Interviewer: Our target is a SmpA/OmlA domain-containing lipoprotein from Fulvivirga, possibly just one domain of it. Its sequence is: MAGLYSCNKPVDLPNFDESKWQSDHNGCLGRRLQMMNNLKQCKEHIKGLTEDEIVQVLGKPDKNELYKRNQKFYIYEIANATECESSNEEAEHIYLNIRFNATGLAKEVLIYND

The starting design, a 77-residue minibinder, is: NPPLTEAELEALRQGDTDAIFALMRARMAEVRRRNPGRPTRARNRMYRRMPESMAEFYFDLLDRIERERRAANAAQQ

What is the site like?

Designer: It is mostly strands, with nearby loops. The target offers aromatic side chains such as Tyr67 and Phe73, positive ones such as Lys68, Arg69 and Arg99, and negative ones such as Glu108 and Asp114. The binder meets them mainly with its second and third helices. All structures and outcomes here are model predictions, untested by experiment.

Interviewer: Is predicted binding worse or better with R25E/F59T?

Designer: Much worse. In the second helix, binder Arg25 forms a salt bridge with target Glu108; in the third, Phe59 rests against target Tyr67, Lys68 and Arg69. The variant has no reliable placement, and neither replacement can be singled out.

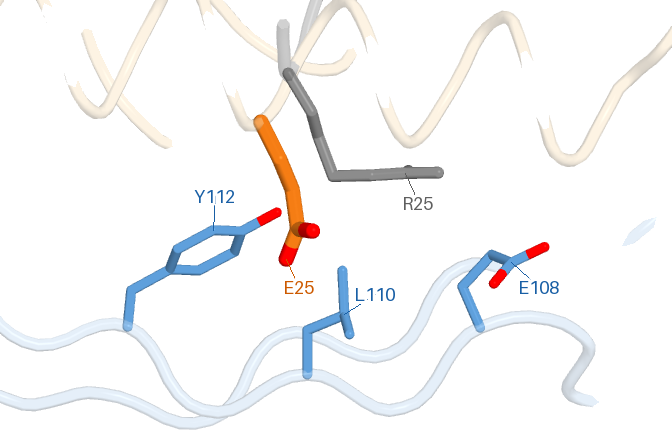
R25E near target Glu108, Leu110 and Tyr112, with the old side chain gray, the new orange and target residues blue. Throughout, dashed lines are the polar contacts of just the one model drawn; some don't hold up in repeat predictions, and the text doesn't count them.

Interviewer: Is A55K a predicted upgrade over the starting design?

Designer: No, a large downgrade. Binder Ala55, in the third helix, only grazes target Tyr67. With lysine the pose becomes uncertain, for reasons that light contact doesn't reveal.

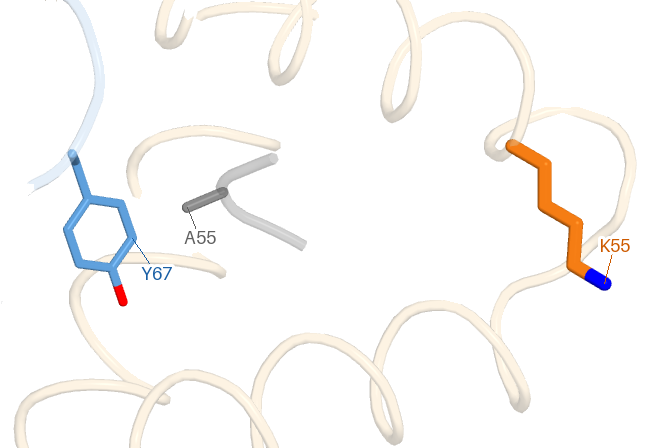
A55K beside target Tyr67, overlaid on the earlier pose.

Interviewer: What would you anticipate from R38H?

Designer: A steep predicted decline, with no dependable pose. Binder Arg38 lies in a loop without a lasting target contact, so the interface offers no explanation.

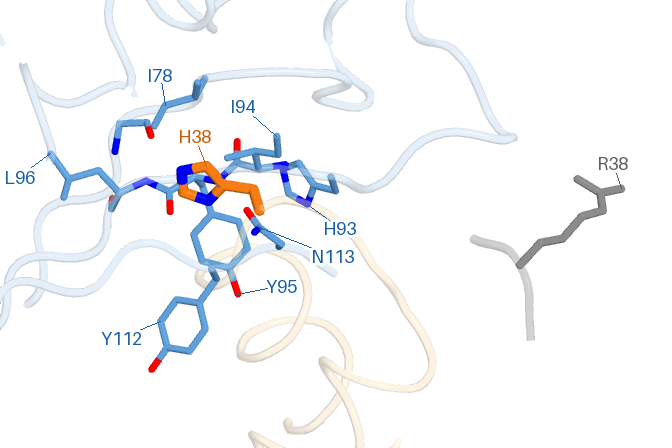
R38H overlaid on the earlier pose, with target residues including His93, Tyr95 and Tyr112.

Interviewer: Does modelled binding rise after L62V?

Designer: No, it falls. The binder's third-helix Leu62 leans on target Arg69. Shorter valine, less suited to helices, may support that contact poorly, though its placement is uncertain.

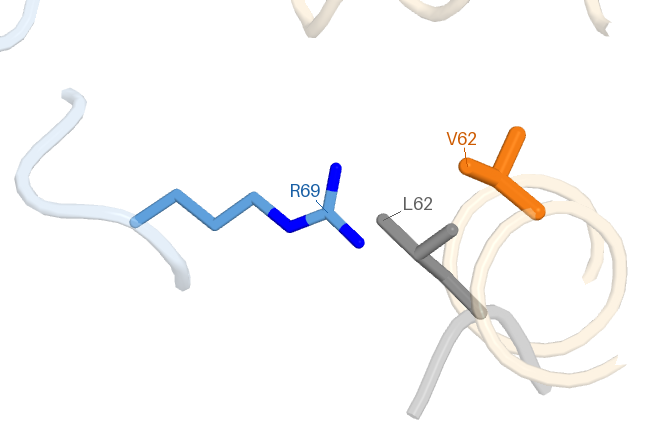
L62V beside target Arg69.

Interviewer: Would dropping R45Y/F59Q mean missing a better binder?

Designer: No, predicted binding declines sharply and the pose is unresolved. Binder Arg45, in the third helix, has no stable target contact. Glutamine removes Phe59's ring from the target's Tyr67 patch, a plausible but unisolated cause.

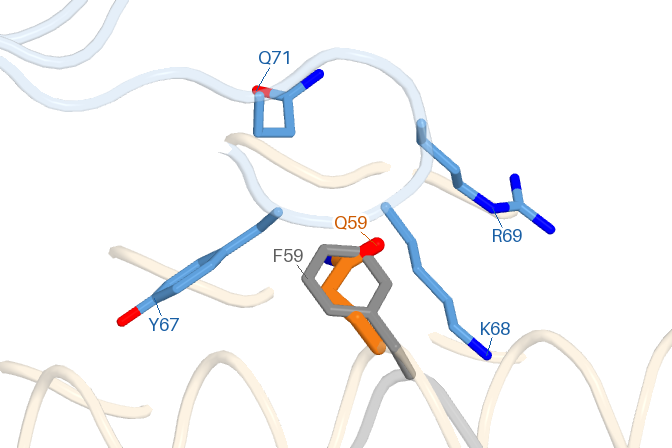
F59Q with target Tyr67, Lys68, Arg69 and Gln71.

Interviewer: Is predicted binding worse or better with R43I/D63E?

Designer: Worse, with no trustworthy pose. In the binder's third helix, Arg43 holds no target contact, while Asp63 pairs with target Lys68 and Arg69. Glutamate keeps the charge but adds length, which might matter, as might the isoleucine.

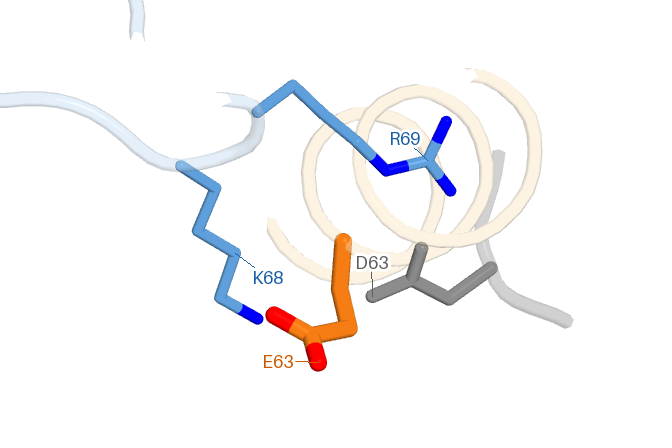
D63E near target Lys68 and Arg69, overlaid on the earlier pose.

Interviewer: Is R41G a predicted upgrade?

Designer: No, a major downgrade, without a clear pose. Binder Arg41 just brushes target loop residue Glu89. Glycine removes a positive charge near that acid and may loosen the third helix.

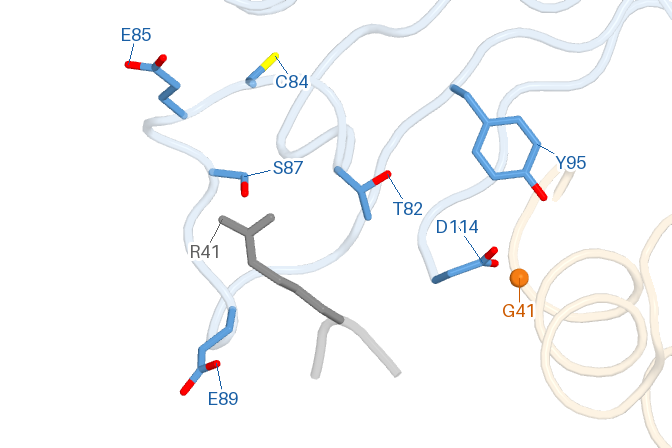
R41G overlaid on the earlier pose, with target residues including Glu85, Glu89 and Asp114.

Interviewer: What would you anticipate from P51W?

Designer: A large predicted improvement, making this the current lead. Neither residue at binder position 51 touches the target consistently, but the pose shifts. Binder Thr17 gains a hydrogen bond to target Gln71, and binder Asp18 and Arg41 reach target Asn101 and Glu90 respectively, while binder Arg25 leaves target Leu110. Removing proline, which lacks a backbone amide hydrogen, may let the third helix settle better.

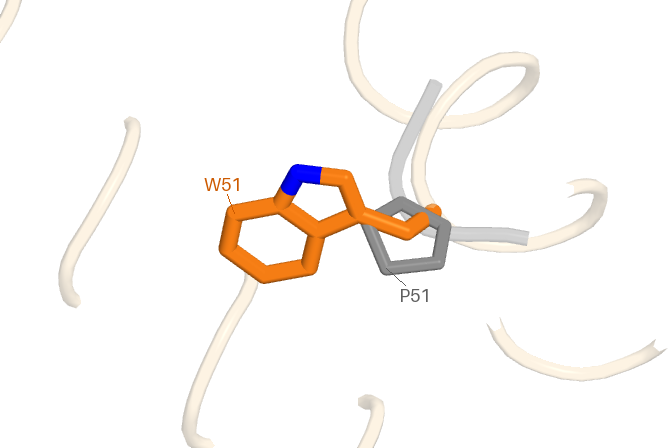
P51W with the old binder overlaid on the new pose, and no target residue near enough to draw.

Interviewer: Does modelled binding rise when that lead takes F21L/R45K?

Designer: No, it falls steeply, and the pose is uncertain. The binder's second-helix Phe21 nestles against target Gln71, Phe73 and Arg99, while Arg45 merely skims target Asp114. I suspect leucine cannot replace the flat ring, but both replacements are in play.

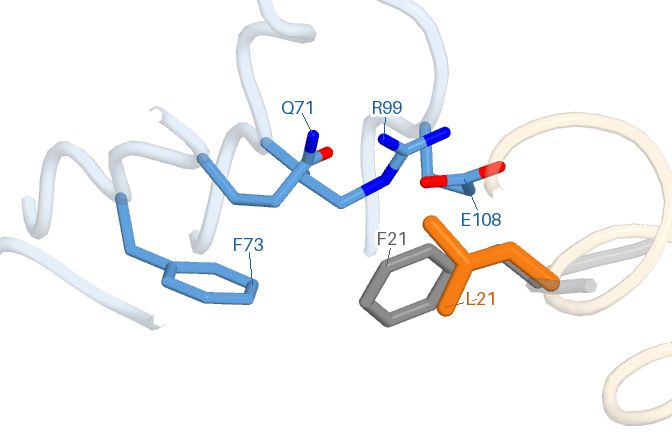
F21L overlaid on the earlier pose, with target Gln71, Phe73, Arg99 and Glu108.

Interviewer: Would skipping D63P cost us a better binder?

Designer: No, predicted binding is far weaker, with no settled pose. Proline removes the acid that pairs with target Arg69 and probably distorts the binder's helix.

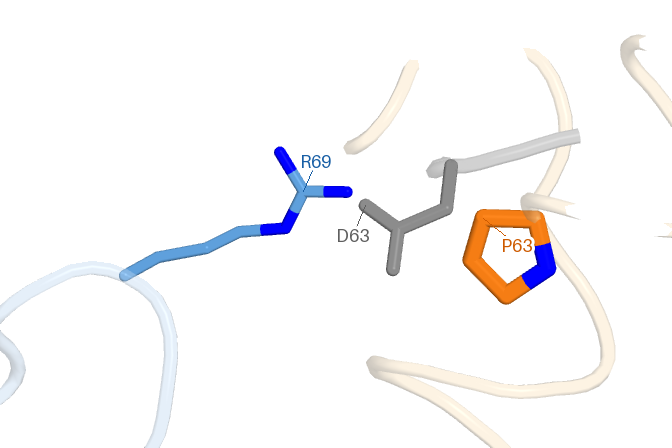
D63P beside target Arg69.

Interviewer: Is predicted binding worse or better with R25K/R48A?

Designer: Much worse, with no credible placement. Binder Arg25 pairs with target Glu108. The third helix's Arg48 hydrogen-bonds to target Tyr95, lies against Tyr112 and pairs with Asp114. Alanine can do none of that, though the lysine may also contribute.

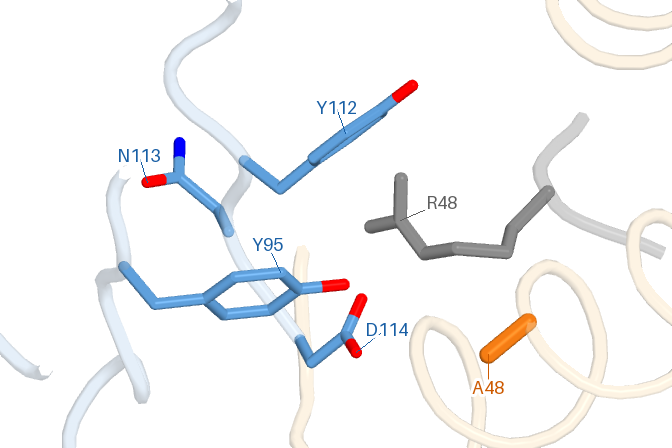
R48A with target Tyr95, Tyr112, Asn113 and Asp114.

Interviewer: Is F59T alone a predicted upgrade over the current lead?

Designer: No, a downgrade. Threonine still touches target Tyr67 and Lys68 but loses Arg69 and Gln71. The pose shifts, gaining some contacts but breaking binder Thr17's and Asp18's hydrogen bonds to target Gln71 and Asn101. The broad ring seems to steady the arrangement.

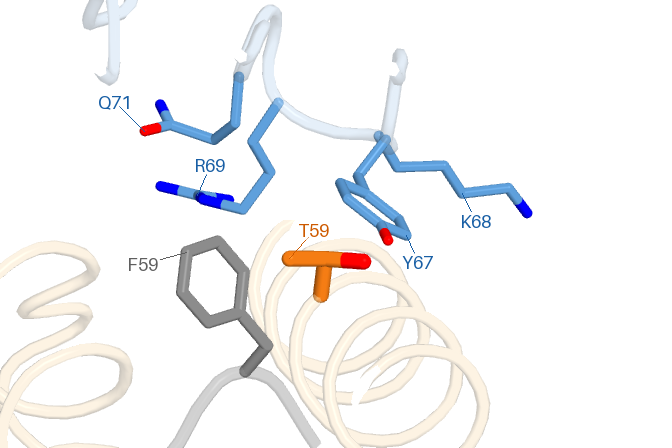
F59T with target Tyr67, Lys68, Arg69 and Gln71.

Interviewer: What would you anticipate from R45Y/D60K?

Designer: A predicted decline. The binder's third-helix Asp60 forms a salt bridge with target Lys68; lysine brings a like charge and hardly touches it. Tyr45 loses the faint contact with target Asp114, and the pose shifts, breaking the same hydrogen bonds. Charge reversal is the likelier, unproven, cause.

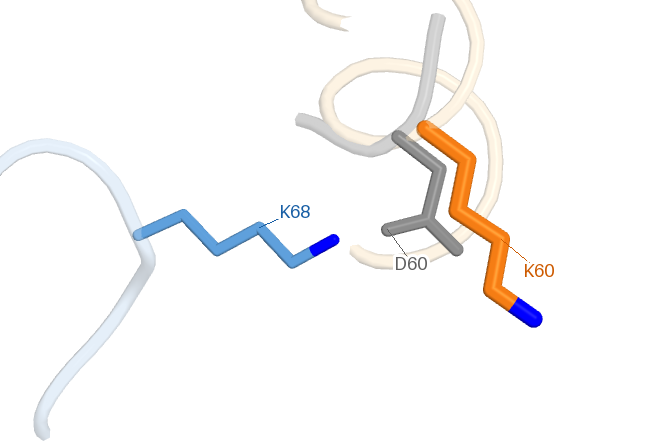
D60K near target Lys68, with the old binder overlaid on the new pose.

Interviewer: Does modelled binding rise after L62M/E66P?

Designer: No, it falls. Binder Met62 keeps the contact with target Arg69 and adds a backbone hydrogen bond, but Pro66 gives up Glu66's salt bridge to that arginine. Binder Asp60 also loses target Lys68. Those losses, and proline in the third helix, may outweigh the gains.

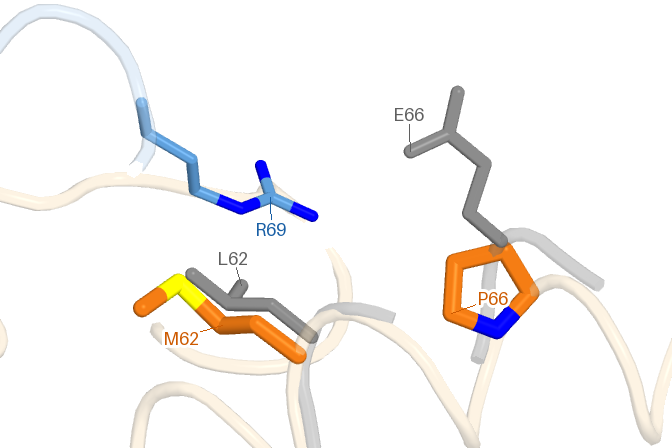
L62M/E66P around target Arg69.

Interviewer: Would leaving out A55V/E66R mean missing a better binder?

Designer: No, predicted binding drops sharply and the pose is unreliable. Arginine at binder position 66 could repel target Arg69, where glutamate attracts it. Valine's effect beside target Tyr67 cannot be separated out.

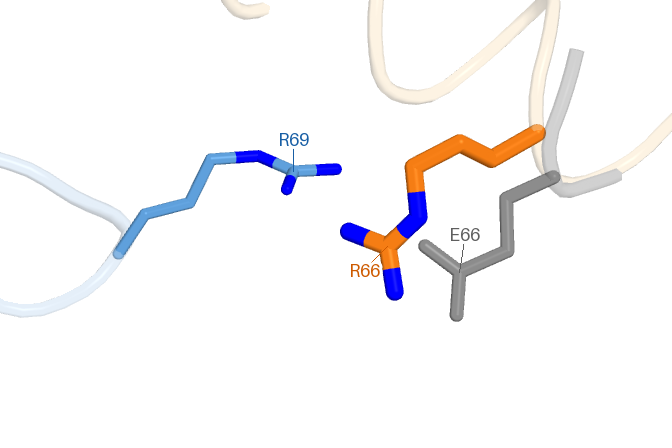
E66R beside target Arg69.

Interviewer: Is predicted binding worse or better with R25K alone?

Designer: Much worse. Lysine touches target Leu110 instead of pairing with Glu108. Binder Asp18 loses packing against target Asn101, and binder Arg41 against target Glu90 and Asp114. Keeping the charge doesn't preserve the interface, and the damage may come from those wider losses.

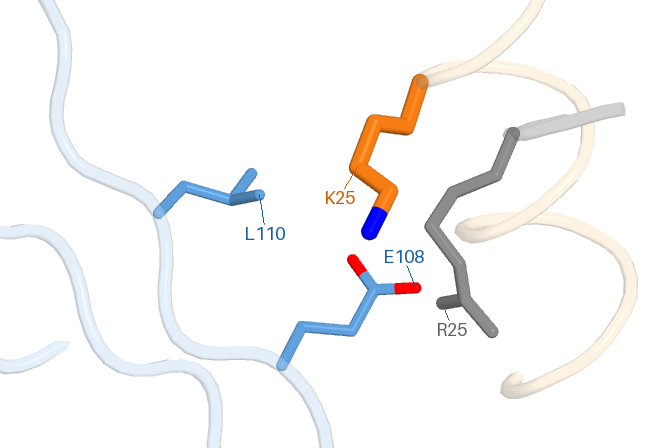
R25K with target Glu108 and Leu110.

Interviewer: Is S53R/A55K a predicted upgrade?

Designer: Yes, and it becomes the current lead. Binder Lys55 lies against target Tyr67, plausibly because its long chain reaches a ring that alanine only grazes. Third-helix position 53 stays clear of the target. A55K alone fares badly in the starting design, so Trp51, Arg53 or both apparently change its setting.

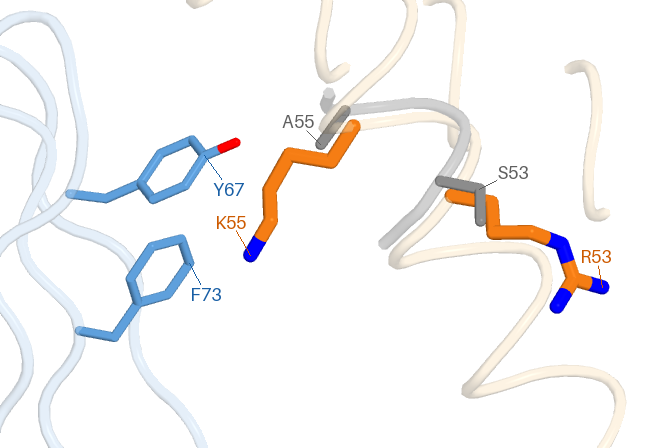
S53R/A55K with target Tyr67 and Phe73.

Interviewer: What would you anticipate from R25E/Y58F?

Designer: A predicted improvement, so this becomes the current lead. Binder Glu25 gives up the bridge to target Glu108 and only skims Leu110 and Tyr112, while third-helix position 58 has no lasting target contact either way. Elsewhere, binder Trp51 now meets target Phe73, and binder Asp63 regains target Lys68. The benefit looks indirect and can't be assigned to either replacement, but the Glu108 bridge is dispensable here.

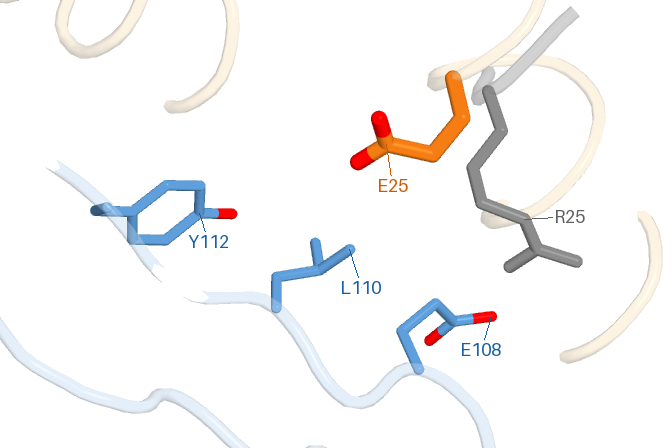
R25E with target Glu108, Leu110 and Tyr112.

Interviewer: Does modelled binding rise after F21W/E25R?

Designer: No, it falls a long way. Binder Trp21 adds contact with target Tyr67 and a hydrogen bond to Gln71, and binder Arg25 restores the bridge to target Glu108. Yet binder Thr17 loses its bond to target Gln71, and binder Arg41 leaves target Ala91 and Glu92. The larger ring may displace its neighbors, though it isn't tested alone.

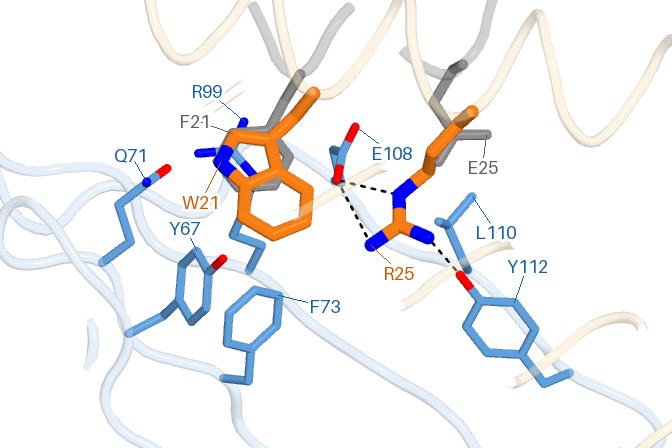
F21W/E25R with target residues including Gln71, Phe73, Arg99 and Glu108.

Interviewer: Which design comes out best overall?

Designer: The one carrying R25E/P51W/S53R/A55K/Y58F, predicted to bind far better than the start, with a confidently modelled interface: NPPLTEAELEALRQGDTDAIFALMEARMAEVRRRNPGRPTRARNRMYRRMWERMKEFFFDLLDRIERERRAANAAQQ

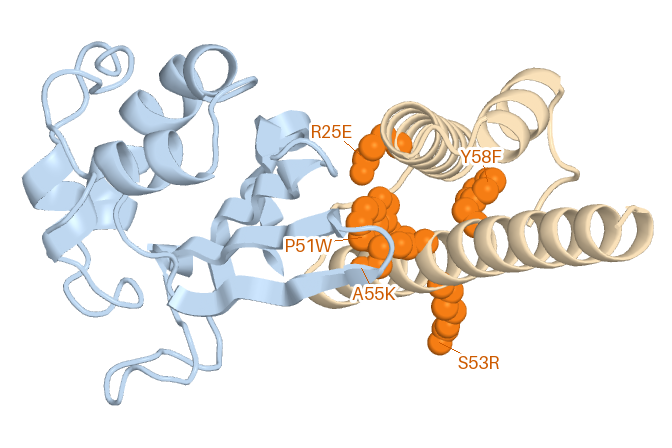
The final complex, with the target pale blue, the binder pale orange and changed side chains as orange spheres.

Interviewer: So what does this target want from a binder?

Designer: The predictions favor phenylalanine at binder position 21, against target Gln71, Phe73 and Arg99, and at 59, across target Tyr67 to Arg69. Binder Trp51 and Lys55 cover target Phe73 and Tyr67, with lysine favored only alongside Trp51 and Arg53.

They favor acids at binder positions 60, 63 and 66 facing target Lys68 and Arg69, with binder Leu62 against that arginine. Binder Thr17 hydrogen-bonds to target Gln71, and binder Asp18 engages target Arg99 and Asn101. Binder Arg41 reaches the target's Glu89 loop and Asp114, and binder Arg48 rests on target Tyr112.

They disfavor third-helix prolines, positive charges facing target Lys68 and Arg69, smaller side chains at binder positions 41, 59 and 62, and the tested replacements of Arg38 and, with lysine, of Arg25. Several of these preferences rest on paired replacements or uncertain poses, and extra local contacts don't guarantee better predicted binding.